Researcher: How does a small protein grip a surface that mixes an exposed strand edge, greasy side chains and scattered charges? That is the problem posed by this site on a bacterial thiamine diphosphokinase.

The target sequence is: MKTLILANGDLTVSRELLHLAENADYLIAADGGARHCLQLGRQPDALVGDMDSISRELLQKYEAAGAILLRFPARKNATDLELAVDHAITQGATEIVFAGILGGRWDMSLANILLLAHNKYKNVPCTLIGDTCIIHVLHPGKHQFATKVHQRASLLPLTGEVRDVSLTGFEYPLDHFTIAYGSSRGLSNFTVSDTVTVEHATSVLLLIFSEN

The starting 65-residue minibinder is: MRRLTERELEVLRRAFEVARRFAESRGIDPDEEITIKWGPGGSSGAYVFRNESEFEEYVREVRSQ

In silico complex, binder last:
């Protein structure tokens, strides 16, 4: 089950995102993310949060269309994203794409990335779509991505030293290389193939595709 | 108002499990803070469960007949 999660942040509607929304098997709107469903032309399958940022009219429309509401009152320092991710997984998500999750406040964007590095999410591929970048959260294993040739790509250790990194399809390949935590070694690579692979043995590694 | 199917009951059971664990991890009483509302199949009405205990009582009633 391919799941799309729409969060509170601003969202640039692209043809690629419209296609993802049309083809998602399950769509979750986290609180203010519900507003994005109109722009994407897709009704949510689930609404999560306190619902204080969605109009009563729109809420009733989605309920009448069969959306499940998971209402949880707002609290200080509470976020709806973890609840949305856990709901997706227990409903059978095999991969999750996020939109409206990056940008604006850096503390929120960073917190969202750190959440997805939690070991409980190690078996569900997570992809975060921002305005000018795409972030893949890579738990240990082998990963393959379709990409454009000559796209800027960076690899960042998130949770510690990343051992046995092997890259194919990049300008600067690696073969069982250890990237130290805090190292700039993985920054500013480029794709040279329309298919790339990343494999690593330990810790969480971010793969960030950026606009040139 | 139609009876929920076993598949729909399982969807709700999983939703309450996730919501309860989330509330507990935040030090929030799950019996006070979680409401799940769902009308599967659209506009024919929705069930409202104000807490997990109400849901479990509904499940017991449905399964006892």

Modeller: Every structure and outcome here is computed rather than measured. At the start, the binder's first strand pairs with the target's backbone at Leu69 and Arg71. Its first helix lies across target Leu70, Phe72 and the helix running through Glu82 to Gln91. Each round changes the best binder so far, the incumbent.

Researcher: Gain, loss or no change from R14K?

Modeller: A predicted gain, and it becomes the incumbent. In the binder's first helix, Arg14 packs against target Thr90 and hydrogen-bonds to its backbone. Lys14 keeps the packing without the bond. That bond seems dispensable, though the contacts don't explain the improvement.

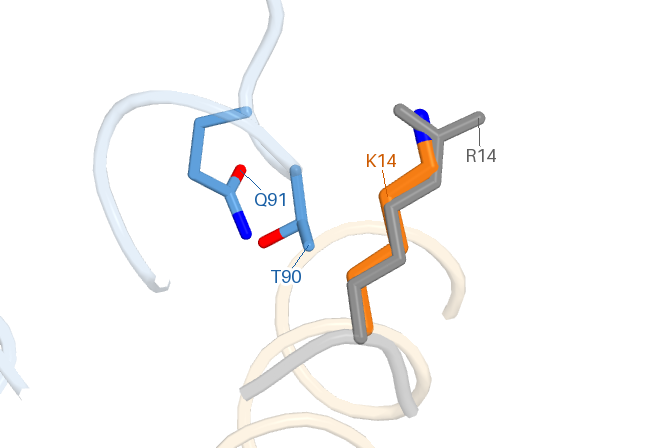
R14K beside target Thr90 and Gln91, with the old side chain gray, the new one orange and target residues blue. The close-ups each come from a single predicted structure, whose polar contacts are dashed; the text goes by what most predictions agree on, which may be fewer bonds.

Researcher: What does T35E do to binding?

Modeller: Predicted binding holds steady, so the incumbent stays. Glu35, on the binder's strand, keeps threonine's backbone hydrogen bonding to target Arg71 and adds a salt bridge to it. Exposed charge pairs often earn little, because water already satisfies both partners.

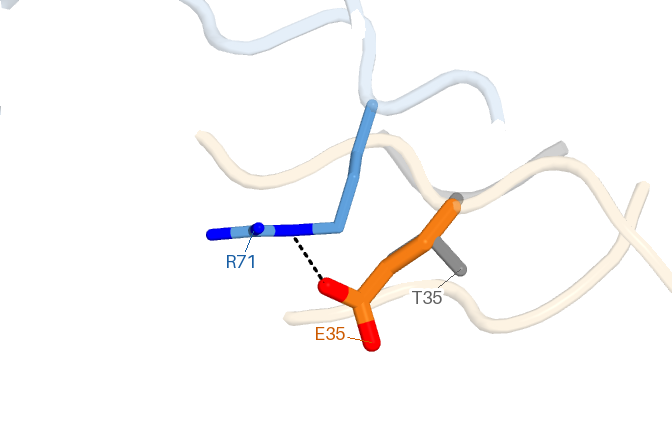
T35E beside target Arg71.

Researcher: After A19L/R26Q/G39R, how well does this binder bind?

Modeller: Probably better, by the prediction, and all three swaps carry forward. In the binder's helix, Ala19 only grazes target Leu83, whereas Leu19 reaches Leu70, Phe72 and Leu83. Gln26 gives up arginine's salt bridge to target Glu82 and rests on Phe72 and Ala78. Loop residue Arg39, like the glycine before it, hardly meets the target, and binder Ile36 loses touch with target Leu70. Filling a hydrophobic gap with leucine is a plausible cause, but no swap is isolated.

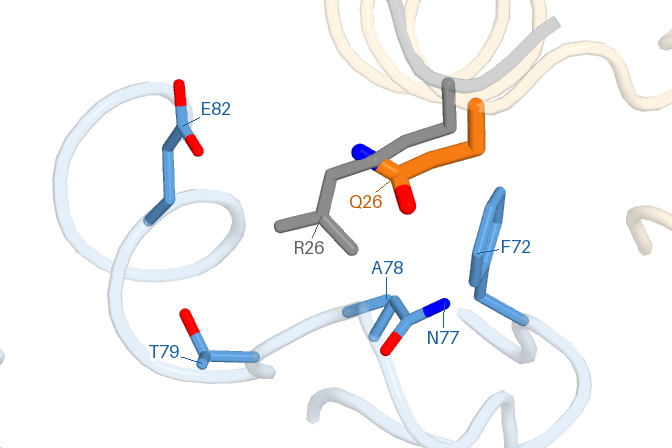
R26Q with target Phe72, Asn77, Ala78, Thr79 and Glu82.

Researcher: Gain, loss or no change from K14T/V18F/A23L?

Modeller: A large predicted loss, so the incumbent stands. The variant has no reliable placement on the target. In the incumbent's helix, Lys14 meets target Thr90, Val18 nestles against Asp86, His87 and Thr90, and Ala23 touches Phe72. Larger side chains at 18 and 23 may crowd the interface, but the blame can't be divided.

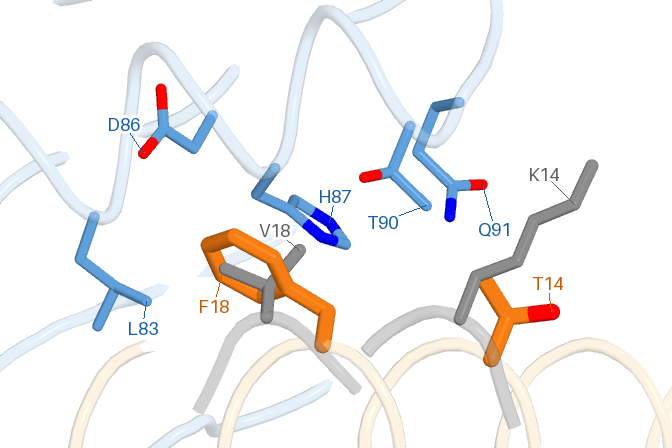
V18F and K14T with target Leu83, Asp86, His87, Thr90 and Gln91.

Researcher: What does E33D do to binding?

Modeller: Nothing notable in the prediction, and Glu33 stays. Either acid in this binder loop rests against target Pro73, so that contact appears to tolerate a shorter side chain.

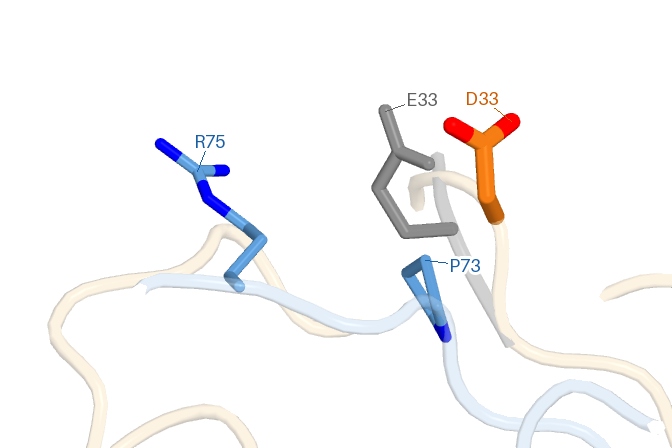
E33D near target Pro73 and Arg75.

Researcher: After V11M/K14Q/I36Q, how well does this binder bind?

Modeller: Far less well, the prediction says, and the swaps are dropped. No dependable bound arrangement emerges. In the incumbent, helix residues Val11 and Lys14 meet target Gln91 and Thr90, while strand residue Ile36 packs against target Ile68. Putting a polar amide against that hydrocarbon could be costly, though the other swaps may contribute.

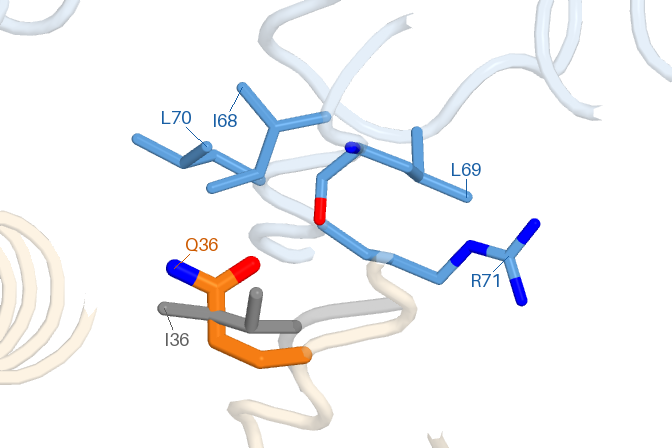
I36Q, overlaid on the earlier design's pose, with target Ile68, Leu69, Leu70 and Arg71.

Researcher: Gain, loss or no change from A15G?

Modeller: No real change is predicted, so Ala15 remains. Its methyl group packs from the binder's helix onto target Leu70, which glycine scarcely reaches. Binder Ile36 regains contact with Leu70, perhaps compensating, while binder Val11 loses its backbone hydrogen bond to target Gln91.

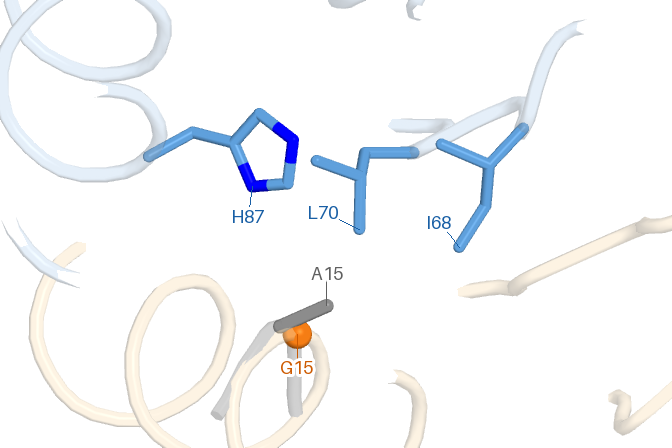
A15G with target Ile68, Leu70 and His87.

Researcher: What does I34E/K37Y/R39H do to binding?

Modeller: It weakens predicted binding, and the incumbent holds. On the binder's strand, Tyr37 keeps lysine's packing against target Glu63 and Leu69 and the backbone pairing, but cannot form the salt bridge to Glu63. Loop residue Glu34 still touches target Phe72, placing a charge where isoleucine offers hydrocarbon. His39 stays as peripheral as arginine, and binder Ile36 picks up target Leu70. The lost charge pair or the acid beside the ring could each account for the decline.

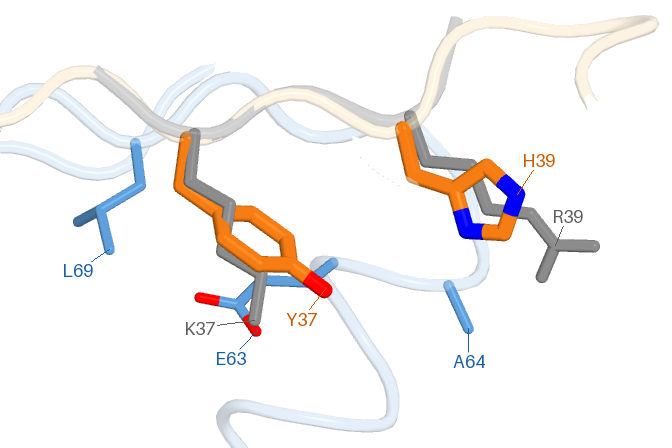
K37Y and R39H with target Glu63, Ala64 and Leu69.

Researcher: After K14R/F22Y/I28L, how well does this binder bind?

Modeller: Probably about as well as before, as modelled, so none is kept. Arg14 restores the hydrogen bond to target Thr90. In the same helix, Tyr22 keeps phenylalanine's packing on target Phe72, Glu82 and Leu83, and adds a hydrogen bond to the Thr79 backbone. Loop residue Leu28 retains target Phe72 but loses Arg75, and binder Gln26 slips off Phe72. Gains and losses may cancel.

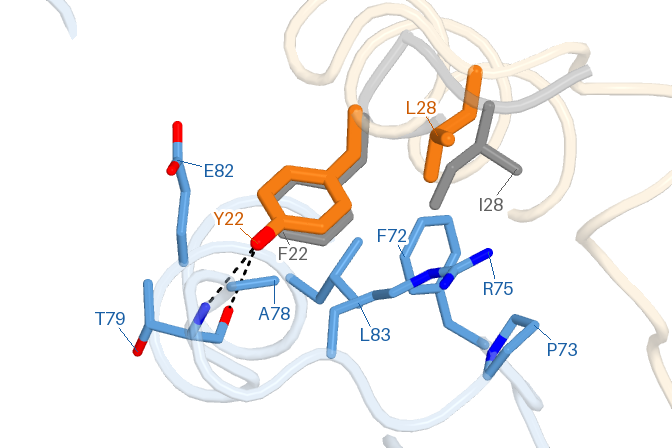
F22Y and I28L with target Phe72, Pro73, Arg75, Ala78, Thr79, Glu82 and Leu83.

Researcher: Gain, loss or no change from V11I/T35E?

Modeller: A computed gain, and both swaps enter the incumbent. Ile11 keeps valine's backbone hydrogen bond to target Gln91. Glu35 again adds a salt bridge to target Arg71, while binder Lys37 loses its bridge to target Glu63. T35E alone made little difference earlier, which hints at Ile11 or the combination. But that was a different background, and Ile11 shows no new contact.

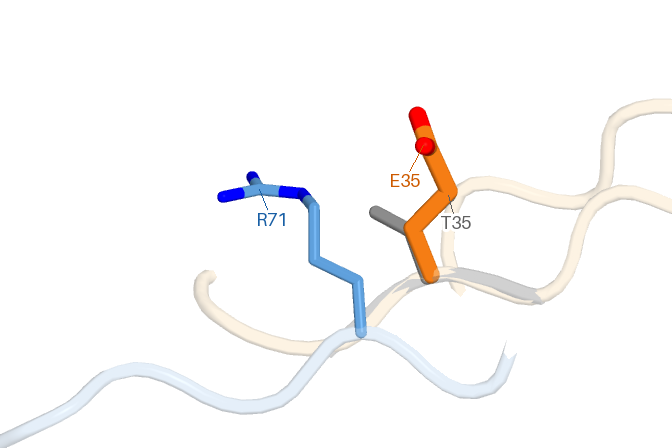
T35E next to target Arg71.

Researcher: What does S64A do to binding?

Modeller: Binding is expected to hold steady, and Ser64 stays. At this position in the binder's second helix, neither residue makes lasting contact with the target.

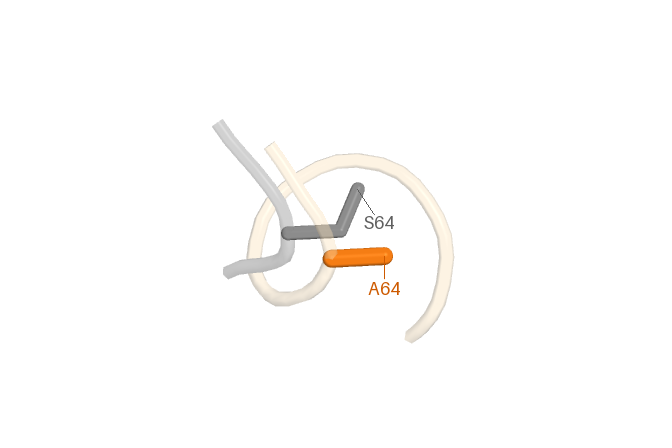
S64A, with no target residue near enough to draw.

Researcher: After V18R/R39L, how well does this binder bind?

Modeller: Much less well by prediction, so both are discarded. The variant finds no convincing position on the target. Binder Arg39 only brushes target Glu63, Ala64 and Gly66, whereas Val18 sits against Asp86, His87 and Thr90. That makes the long, charged Arg18 the likelier cause, despite the acid nearby, though it isn't tested alone.

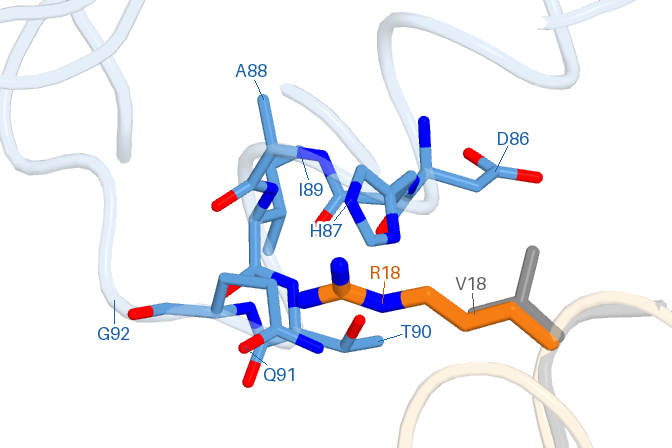
V18R, overlaid on the earlier design's pose, with the target stretch from Asp86 to Gly92.

Researcher: Gain, loss or no change from A15W/I28Y?

Modeller: A large predicted loss, leaving the incumbent in place. Trp15 extends alanine's contact with target Leu70 to Ile68 and His87, and Tyr28 keeps isoleucine's contacts with target Phe72 and Arg75. Binder Ala46 also settles against target Glu63. However, binder Ile36 loses target Ile68, and Ile11 loses its bond to target Gln91. The bulky indole may displace its neighbours, though Tyr28 could share the blame.

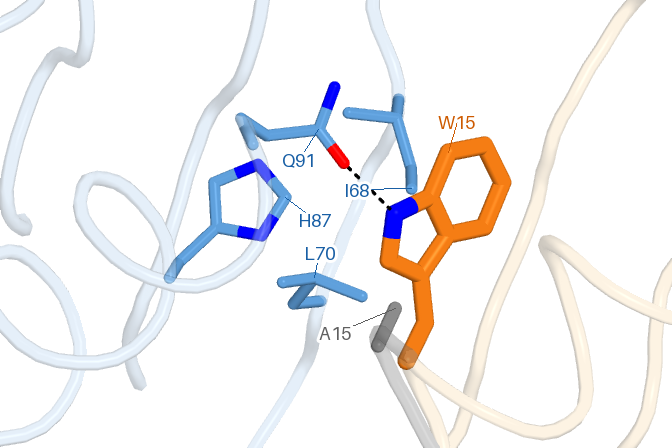
A15W with target Ile68, Leu70, His87 and Gln91.

Researcher: What does F16W/E24L/E61R do to binding?

Modeller: It strengthens predicted binding, and this becomes the incumbent. Positions 16 and 24 in the binder's first helix and 61 in its second make no sustained target contact, before or after. Elsewhere, binder Lys37 recovers its salt bridge to target Glu63, and Phe22 loses contact with target Glu82. An effect through the binder's fold or overall charge is possible, but the contacts leave the cause open.

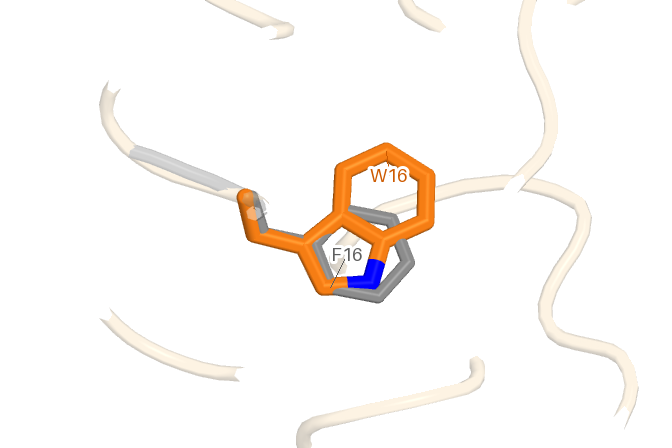
F16W, with no target residue close enough to show.

Researcher: After V18H/A46N, how well does this binder bind?

Modeller: Probably less well, according to the prediction, so neither is kept. His18 retains valine's contacts with target Asp86, His87 and Thr90 and adds a hydrogen bond to His87. Loop residue Asn46 loses alanine's faint touch on target Glu63. Binder Phe22, Ala23 and Lys37 gain packing on target Glu82, Phe72 and Leu69, respectively. The extra contacts may not repay fitting a larger, polar ring at 18, though Asn46 could also matter.

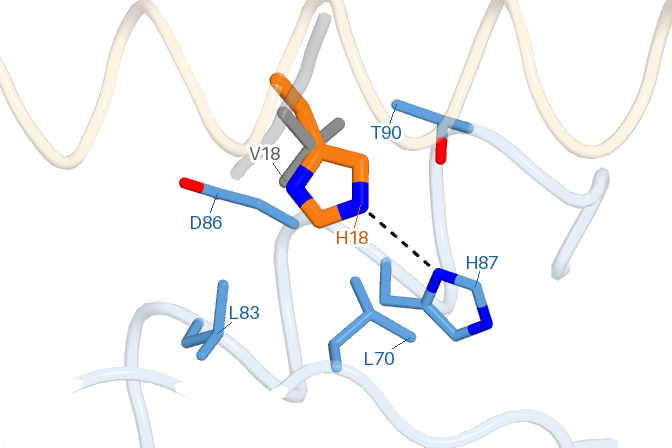
V18H with target Leu70, Leu83, Asp86, His87 and Thr90.

Researcher: Which design is best overall?

Modeller: The one carrying V11I/R14K/F16W/A19L/E24L/R26Q/T35E/G39R/E61R. It is predicted to bind far better than the start, with a confidently modelled interface.

Its sequence is: MRRLTERELEILRKAWEVLRRFALSQGIDPDEEIEIKWRPGGSSGAYVFRNESEFEEYVRRVRSQ

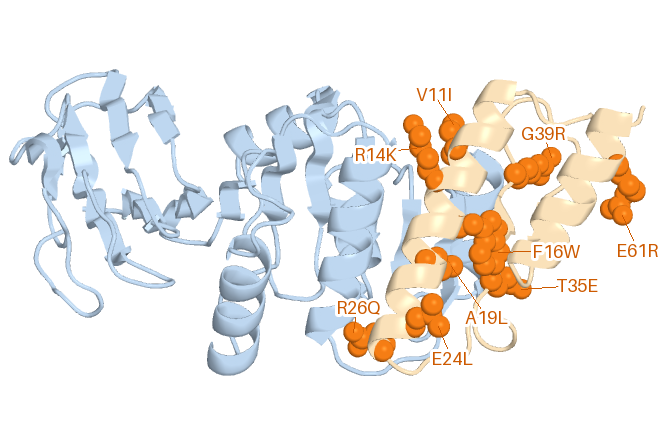
The final complex, with the target pale blue, the binder pale orange and side chains changed from the start as orange spheres.

Researcher: What does this target want from a binder?

Modeller: The predictions favor a strand paired with the target's edge: binder Glu35 with Arg71, Lys37 with Leu69, and Trp38 bonded to the Gly66 backbone. They favor a positive charge at 37 for target Glu63, while Glu35's salt bridge is absent from the final model.

Beside that strand, they favor hydrophobic cover. Binder Ile36 meets target Ile68 and Leu70, Leu19 meets Leu70 and Leu83, and Phe22, Ile28 and Ile34 gather around target Phe72. Along the target's helix, the preferred design has compact Val18 against Asp86, His87 and Thr90, Lys14 on Thr90 and Ile11 bonded to Gln91.

They argue against bulk at binder position 15, larger or charged residues at 18, and polar replacements at 34 and 36, although each of those warnings comes from combined swaps. An added hydrogen bond or salt bridge is, by itself, no assurance of better predicted binding.